The target is a PTS EIIB type-1 domain-containing protein from Mycoplasmopsis: MTTGDKWKIATLTIFTLGFCWVYWSVKNKKVKKLKKGEINKLDSSMDTLELINLLGGKSNISSVSNTISRIKVIINDKSIVQKDKLEQLKYVSGIMISSNNVSLVVGDYAKKLSEELNNEIAK

The starting design is an 84-residue minibinder: SPDEELARRHKRKIRKLVELYKKLIENEKDQEKKEELADKALEGIDGLQESFHSRLSPGYSEELVNSFLNFVDEKEVFVIRLAN

The two are predicted to dock like this:
């Protein structure tokens, strides 16, 4: 997908069921301006597996969603979530754990990371 | 412009929301309840952000939206750090 056209199309697809976070590509001015690589595209498979492990494994994850700048992970057991290690992840600039969810502030990667998590969990 | 006014109104609503939850979080002694309050604040910010984006004109300014997103990011980080 090209940037502008993909962004518009992704918006329509994602919002068909009521979530309005079309603006992944608006935050892309950093990424787009720096091409594909300046934030160093996460090695998505390795970072995703690491993230799942720190969240207590696939069995601890009930659902994954995102806002524009953060991911929200509904979890079963917060006691097995490795908060200290999650805080140390390079792409995480903030973390919050409540009784049944973990929110990670990840900025521009929120949508992509959420999609990659959902893809990995669905395997 | 209409979109600039839209952004200004939504920023004001977000500031008021954050100030309300700042007081609630600062007065809460239980760490788990602090985190629940922060979660509710983040949900409120997300709703206001969705409202803003849904009402933008078709030819909206990317610069305006980027400024709004930076504002939202700053407020979300502030809320999260209050609860830590």
């Amino acid at each position: 997908m090209t940037t502008g056209d993909k962004w518009k199309i992704a918006t329509l697809t994602i919002f068909t069921l009521g979530f309005c976070w079309v603006y992944w590509s608006v935050k892309n001015k950093k990424v787009k301006k720096l091409k594909k690589g300046e934030i160093n595209k996460l090695d998505s498979s390795m970072d995703t597996l690491e993230l799942i492990n720190l969240l207590g494994g696939k069995s601890n994850i009930s659902s994954v969603s995102n806002t524009i700048s953060r991911i929200k992970v509904i979890i079963n057991d917060k006691s097995i979530v490795q908060k200290d290690k999650l805080e140390q992840l390079k792409y995480v600039s903030g973390i919050m754990i409540s009784s049944n969810n973990v929110s990670l502030v990840v900025g521009d990667y929120a949508k992509k990371l959420s999609e990659e998590l959902n893809n990995e969990i669905a395997k | 412009s209409p979109d600039e006014e839209l952004a200004r109104r939504h920023k004001r609503k977000i500031r008021k929301l954050v100030e309300l939850y700042k007081k609630l979080i600062e007065n809460e002694k239980d760490q788990e309840k602090k985190e629940e309050l922060a979660d509710k604040a983040l949900e409120g910010i997300d709703g206001l952000q969705e409202s803003f984006h849904s009402r933008l004109s078709p030819g909206y300014s990317e610069e305006l939206v980027n400024s709004f997103l930076n504002f939202v990011d700053e407020k979300e980080v502030f809320v999260i750090r209050l609860a830590n």

The site centres on target strands carrying the hydrophobic Ile95, Met96 and Val105 and the positively charged Arg70 and Lys72, beside a loop running from Thr67 to Ser69. The binder meets it mainly with helices 2 and 3. All structures and outcomes here are computed predictions that no measurement has verified.

Each round compares one mutation with the template, meaning the best design so far.

Round 1. Is L56A harmful or helpful to the complex?

Prediction: Neither; it is roughly neutral. The binder's loop residue Leu56 has no stable contact to lose, although the alanine variant cannot be placed reliably on the target. The starting design remains the template.

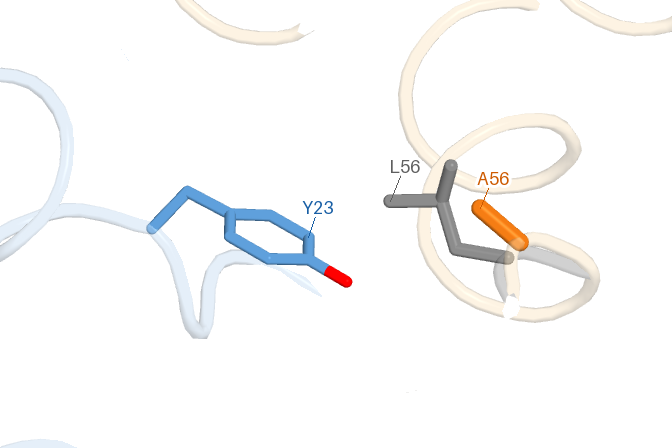
L56A near target Tyr23, overlaid on the template's pose, with the old side chain gray, the new one orange and target residues blue. The close-ups each come from a single predicted structure, whose polar contacts are dashed; some don't hold up in repeat predictions, and the text doesn't count them.

Round 2. Before E62A goes on an order sheet, does it hurt binding?

Prediction: No, it is expected to be essentially neutral. Neither side chain at this helix 3 position keeps contact with the target. The pose shifts and binder Asn84 gains a hydrogen bond to the target's Ile95 backbone, without net benefit. The template stays.

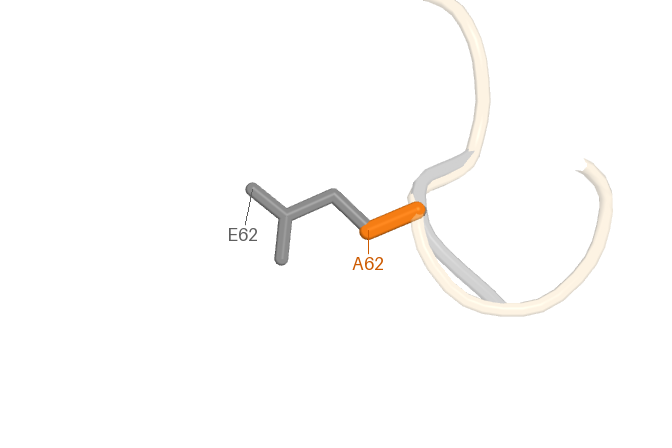
E62A, with the old binder laid onto the new pose and no target residue close enough to draw.

Round 3. Any binding benefit from L42W?

Prediction: None; it is a predicted liability. Leu42 on binder helix 2 rests against target Arg70 and Met96 and makes a backbone hydrogen bond to Arg70. Tryptophan may be too bulky here, but there is no dependable pose to confirm it. Leucine stays.

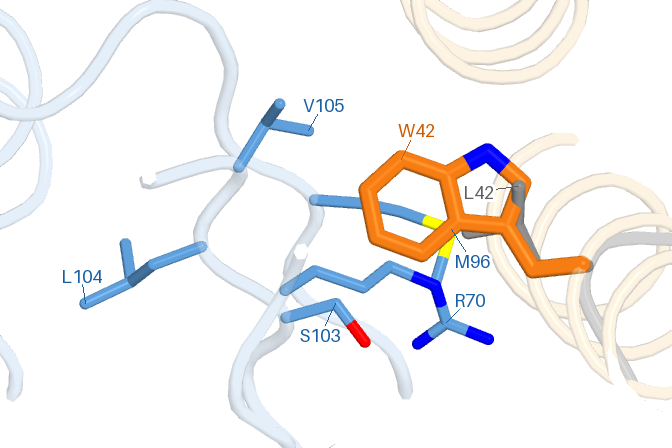
L42W overlaid on the template's pose, with target Arg70, Met96 and Val105.

Round 4. Is N66Y harmful or helpful?

Prediction: Neither, apparently. Asn66 on binder helix 3 has no lasting target contact, and the larger tyrosine only grazes target Leu34, probably too lightly to matter. The template is unchanged.

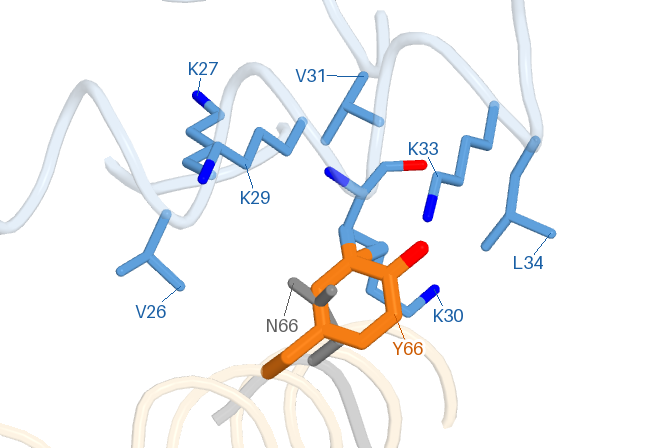
N66Y with target residues including Lys30, Lys33 and Leu34.

Round 5. Would one expect D39H to bind less well than the template?

Prediction: No, comparable binding is expected. Asp39 on binder helix 2 lies against target Met96 and hydrogen-bonds to Asn101. The histidine variant's placement is uncertain, so contacts cannot explain the tolerance. Aspartate stays.

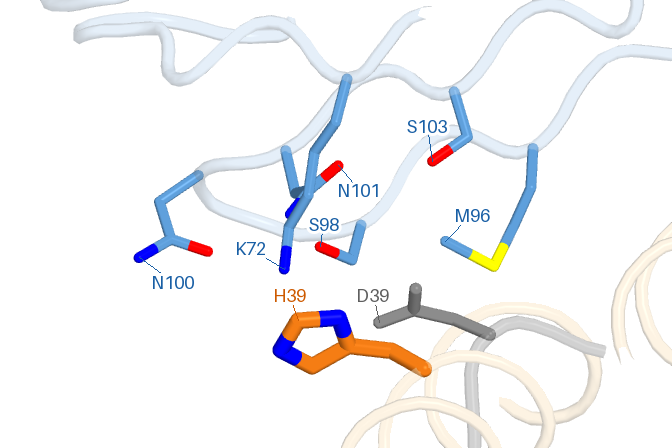
D39H with target Lys72, Met96, Ser98 and Asn101.

Round 6. Does I80L help or harm the complex?

Prediction: It harms it. Ile80 on binder helix 3 sits on target Ile95, Met96 and Val105, while the variant has no reliable pose. Leucine is similar in size and hydrophobicity but branches farther from the backbone, which suggests that shape matters here. Isoleucine stays.

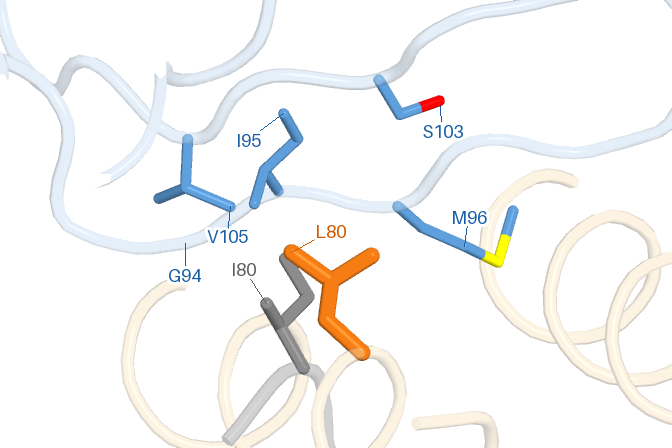
I80L with target Gly94, Ile95, Met96 and Val105.

Round 7. Would ordering E36N cost any binding?

Prediction: No, the modelled effect is essentially neutral. Glu36 on binder helix 2 only brushes target Ser98 and Ser99, so it probably contributes little. The asparagine variant's pose is unresolved, and the template stands.

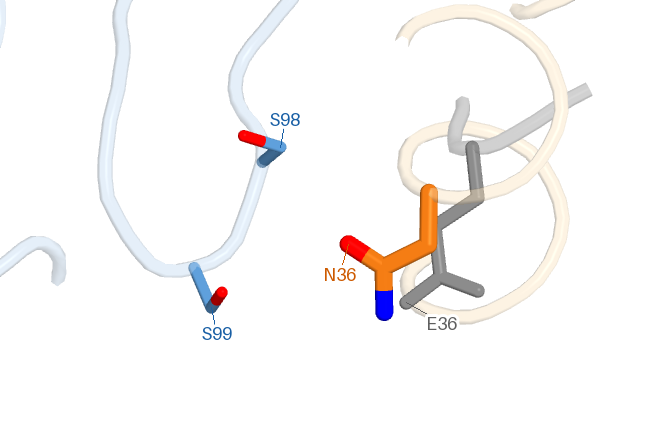
E36N with target Ser98 and Ser99.

Round 8. Any binding benefit from D73K?

Prediction: Yes, a large predicted benefit. Asp73 on binder helix 3 scarcely reaches target Ser69, whereas lysine lies against target Val105 and Gly107. The pose shifts, bringing binder Leu69 onto target Gly107 and Asp108, and binder Glu76 against target Arg70.

The binder gives up Glu32's salt bridge to target Lys78, Glu35's packing against target Ile97 and Asp39's hydrogen bond to target Asn101. Lysine's long hydrocarbon stem plausibly supplies packing that the short aspartate cannot. D73K joins the template.

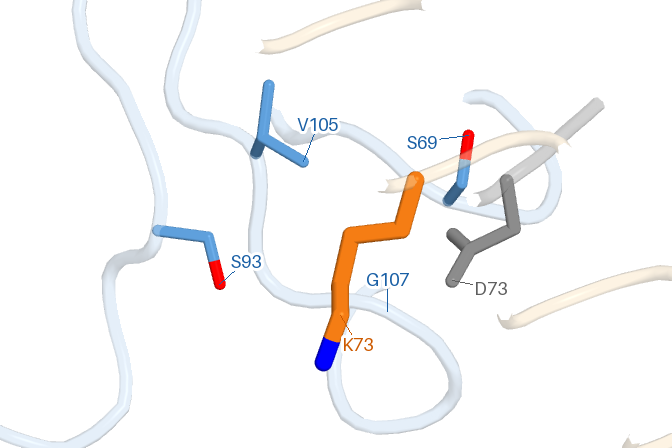
D73K with target Ser69, Ser93, Val105 and Gly107.

Round 9. Is E35L harmful or helpful?

Prediction: Helpful, apparently. In the current template, Glu35 on helix 2 only skims target Met96, Ile97 and Ser98. Leucine settles against Met96, a nonpolar pairing that may explain the gain. As the pose shifts, binder Val77 meets target Val105, and binder Asn84 hydrogen-bonds to the target's Ile95 backbone. Binder Leu69 and Ile80 lose their packing with target Gly107 and Ile95, respectively. E35L is carried forward.

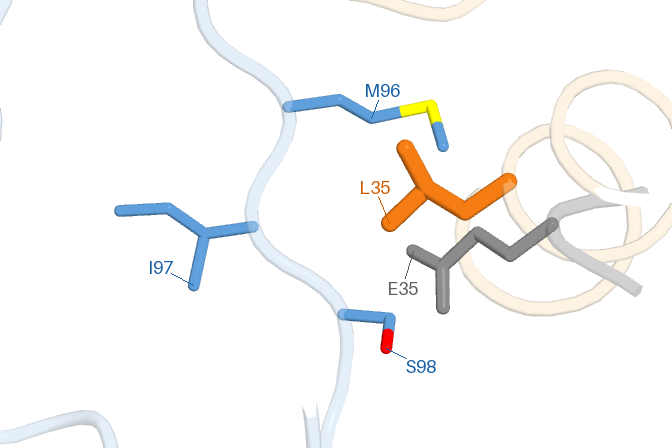
E35L with target Met96, Ile97 and Ser98.

Round 10. Would one anticipate weaker binding from Y60F than from the template?

Prediction: No, similar binding is anticipated. Neither ring at this binder loop position holds a steady contact, so the hydroxyl seems dispensable. Binder Leu35 picks up a contact with target Ser98, but the template stays.

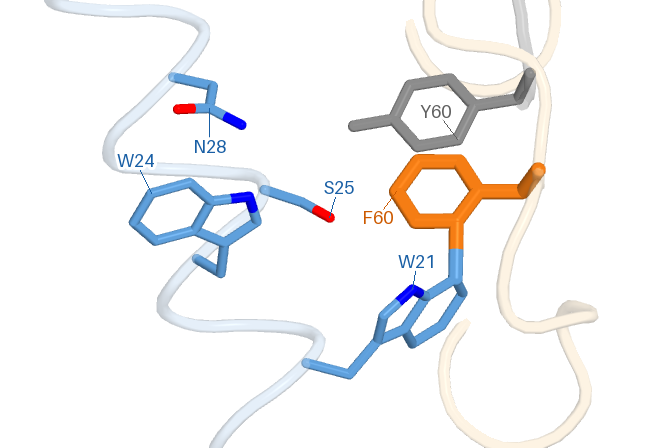
Y60F with target Trp21, Trp24, Ser25 and Asn28.

Round 11. Is L35N harmful or helpful to the complex?

Prediction: Very harmful. Asparagine still touches target Met96, as leucine does, but the pose moves and the Val77 and Asn84 contacts that the binder gains in round 9 disappear. New contacts from binder Leu42, Gln49 and Leu69 do not compensate. Since both glutamate and asparagine fare worse than leucine, Met96 probably favors a nonpolar neighbor here. Leucine stays.

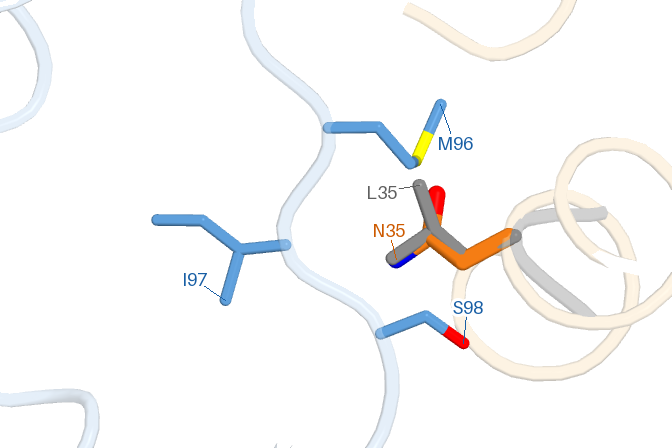
L35N with target Met96, Ile97 and Ser98, the old binder laid onto the new pose.

Round 12. Before E76L is ordered, does it hurt binding?

Prediction: No, predicted binding improves greatly. Glu76 on binder helix 3 hydrogen-bonds to target Ser69 and forms both packing and a salt bridge with Arg70. Leucine gives up the polar bonds, stays against Arg70 and reaches target Val105. Covering valine and arginine's hydrocarbon stem seems worth more here than pairing charges, perhaps because glutamate must shed water to fit.

Elsewhere, binder Leu42 regains target Met96, and binder Asp46 and Gln49 hydrogen-bond to target Thr67 and Ser69, respectively. Binder Val77 loses its packing with Val105. E76L enters the template.

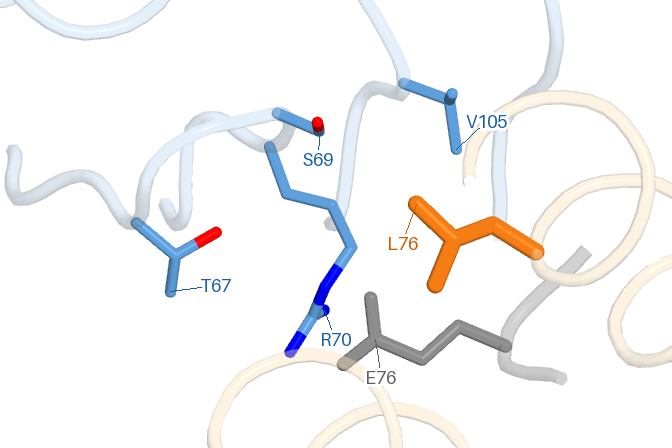
E76L with target Thr67, Ser69, Arg70 and Val105.

Round 13. Does E43D bring any binding benefit?

Prediction: No benefit and no harm are expected. Either acid at this helix 2 position forms salt bridges with target Arg70 and Lys72, so the shorter reach seems sufficient. Binder Glu50 and Ser57 lose contacts with target Lys35 and Lys36 at no evident cost. Glutamate stays.

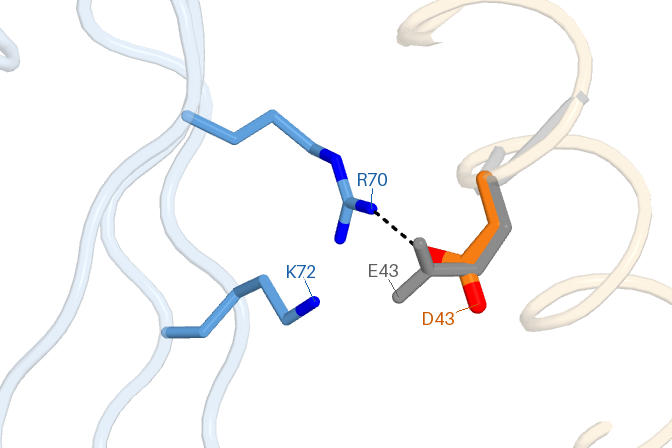
E43D with target Arg70 and Lys72, the old binder laid onto the new pose.

Round 14. Is V77T harmful or helpful?

Prediction: Neither, it appears. Val77 on binder helix 3 rests on target Ser93, while the similarly shaped but polar threonine only grazes Ser93, Gly94 and Val105. Binder Leu20 and Glu50 gain contacts with target Leu12 and Tyr23, respectively. The template is unchanged.

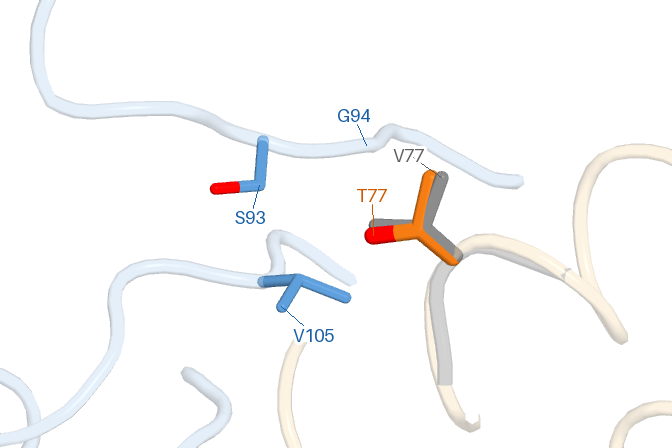
V77T with target Ser93, Gly94 and Val105, the old binder laid onto the new pose.

Round 15. Should E36L be expected to bind less well than the template?

Prediction: No, comparable binding is expected. Binder Glu36 makes only glancing contact with target Ser98, and leucine finds no steady partner, so its hydrophobic surface probably goes unused. The template stands.

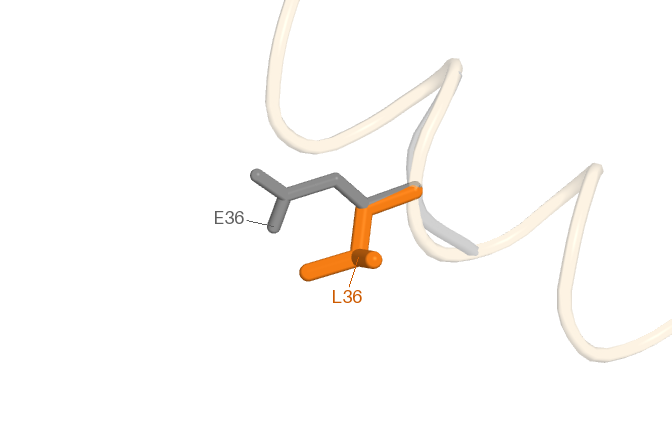
E36L, with the old binder laid onto the new pose and no target residue near enough to show.

Round 16. Does K73F help or harm the complex?

Prediction: It harms it greatly. Binder Lys73 now leans on target Ser93. Phenylalanine keeps that contact and adds target Val105, yet binder Glu50 loses its salt bridge to target Lys35 and its packing with Lys35 and Ile68. These contacts do not fully explain the drop, since losing Lys35 is tolerated in round 13. Lysine's flexibility or positive charge may offer something that both aspartate and phenylalanine lack. Lysine stays.

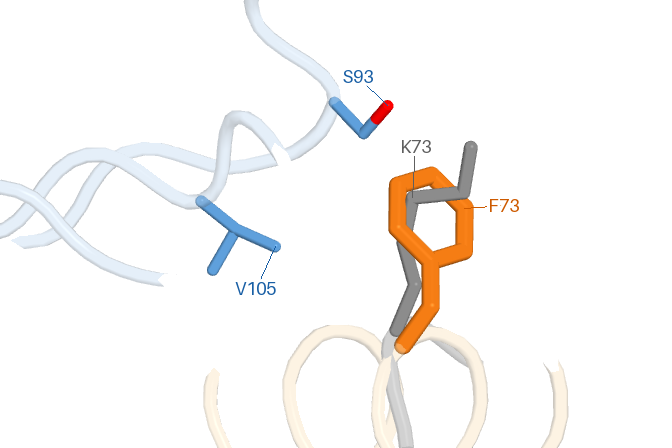
K73F with target Ser93 and Val105.

The best design overall carries E35L, D73K and E76L, and ranks far above the start with a confidently predicted interface: SPDEELARRHKRKIRKLVELYKKLIENEKDQEKKLELADKALEGIDGLQESFHSRLSPGYSEELVNSFLNFVKEKLVFVIRLAN

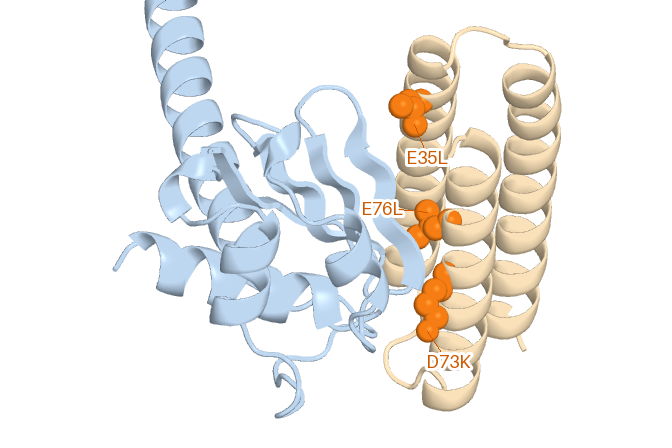
The final complex, with the target pale blue, the binder pale orange and the side chains changed by E35L, D73K and E76L as orange spheres.

The predictions favor a binder that covers the target's strands with well-fitting aliphatic side chains. Binder Leu35, Ala38, Leu42 and Ile80 gather around target Met96, while binder Leu76 spans target Arg70 and Val105. At binder position 73, lysine is strongly preferred to the alternatives tried, although it shows no salt bridge.

Polar contacts border this patch. An acid at binder position 43, either glutamate or aspartate, pairs with target Arg70 and Lys72. Binder Asp46 and Gln49 engage the target from Thr67 to Arg70, though neither is varied here. Binder positions 36, 39, 56, 60, 62, 66 and 77 accept the mutations tried without benefit.

The predictions argue against glutamate or asparagine at binder position 35, tryptophan at 42, aspartate or phenylalanine at 73, glutamate at 76 despite its salt bridge, and even the conservative swap to leucine at 80.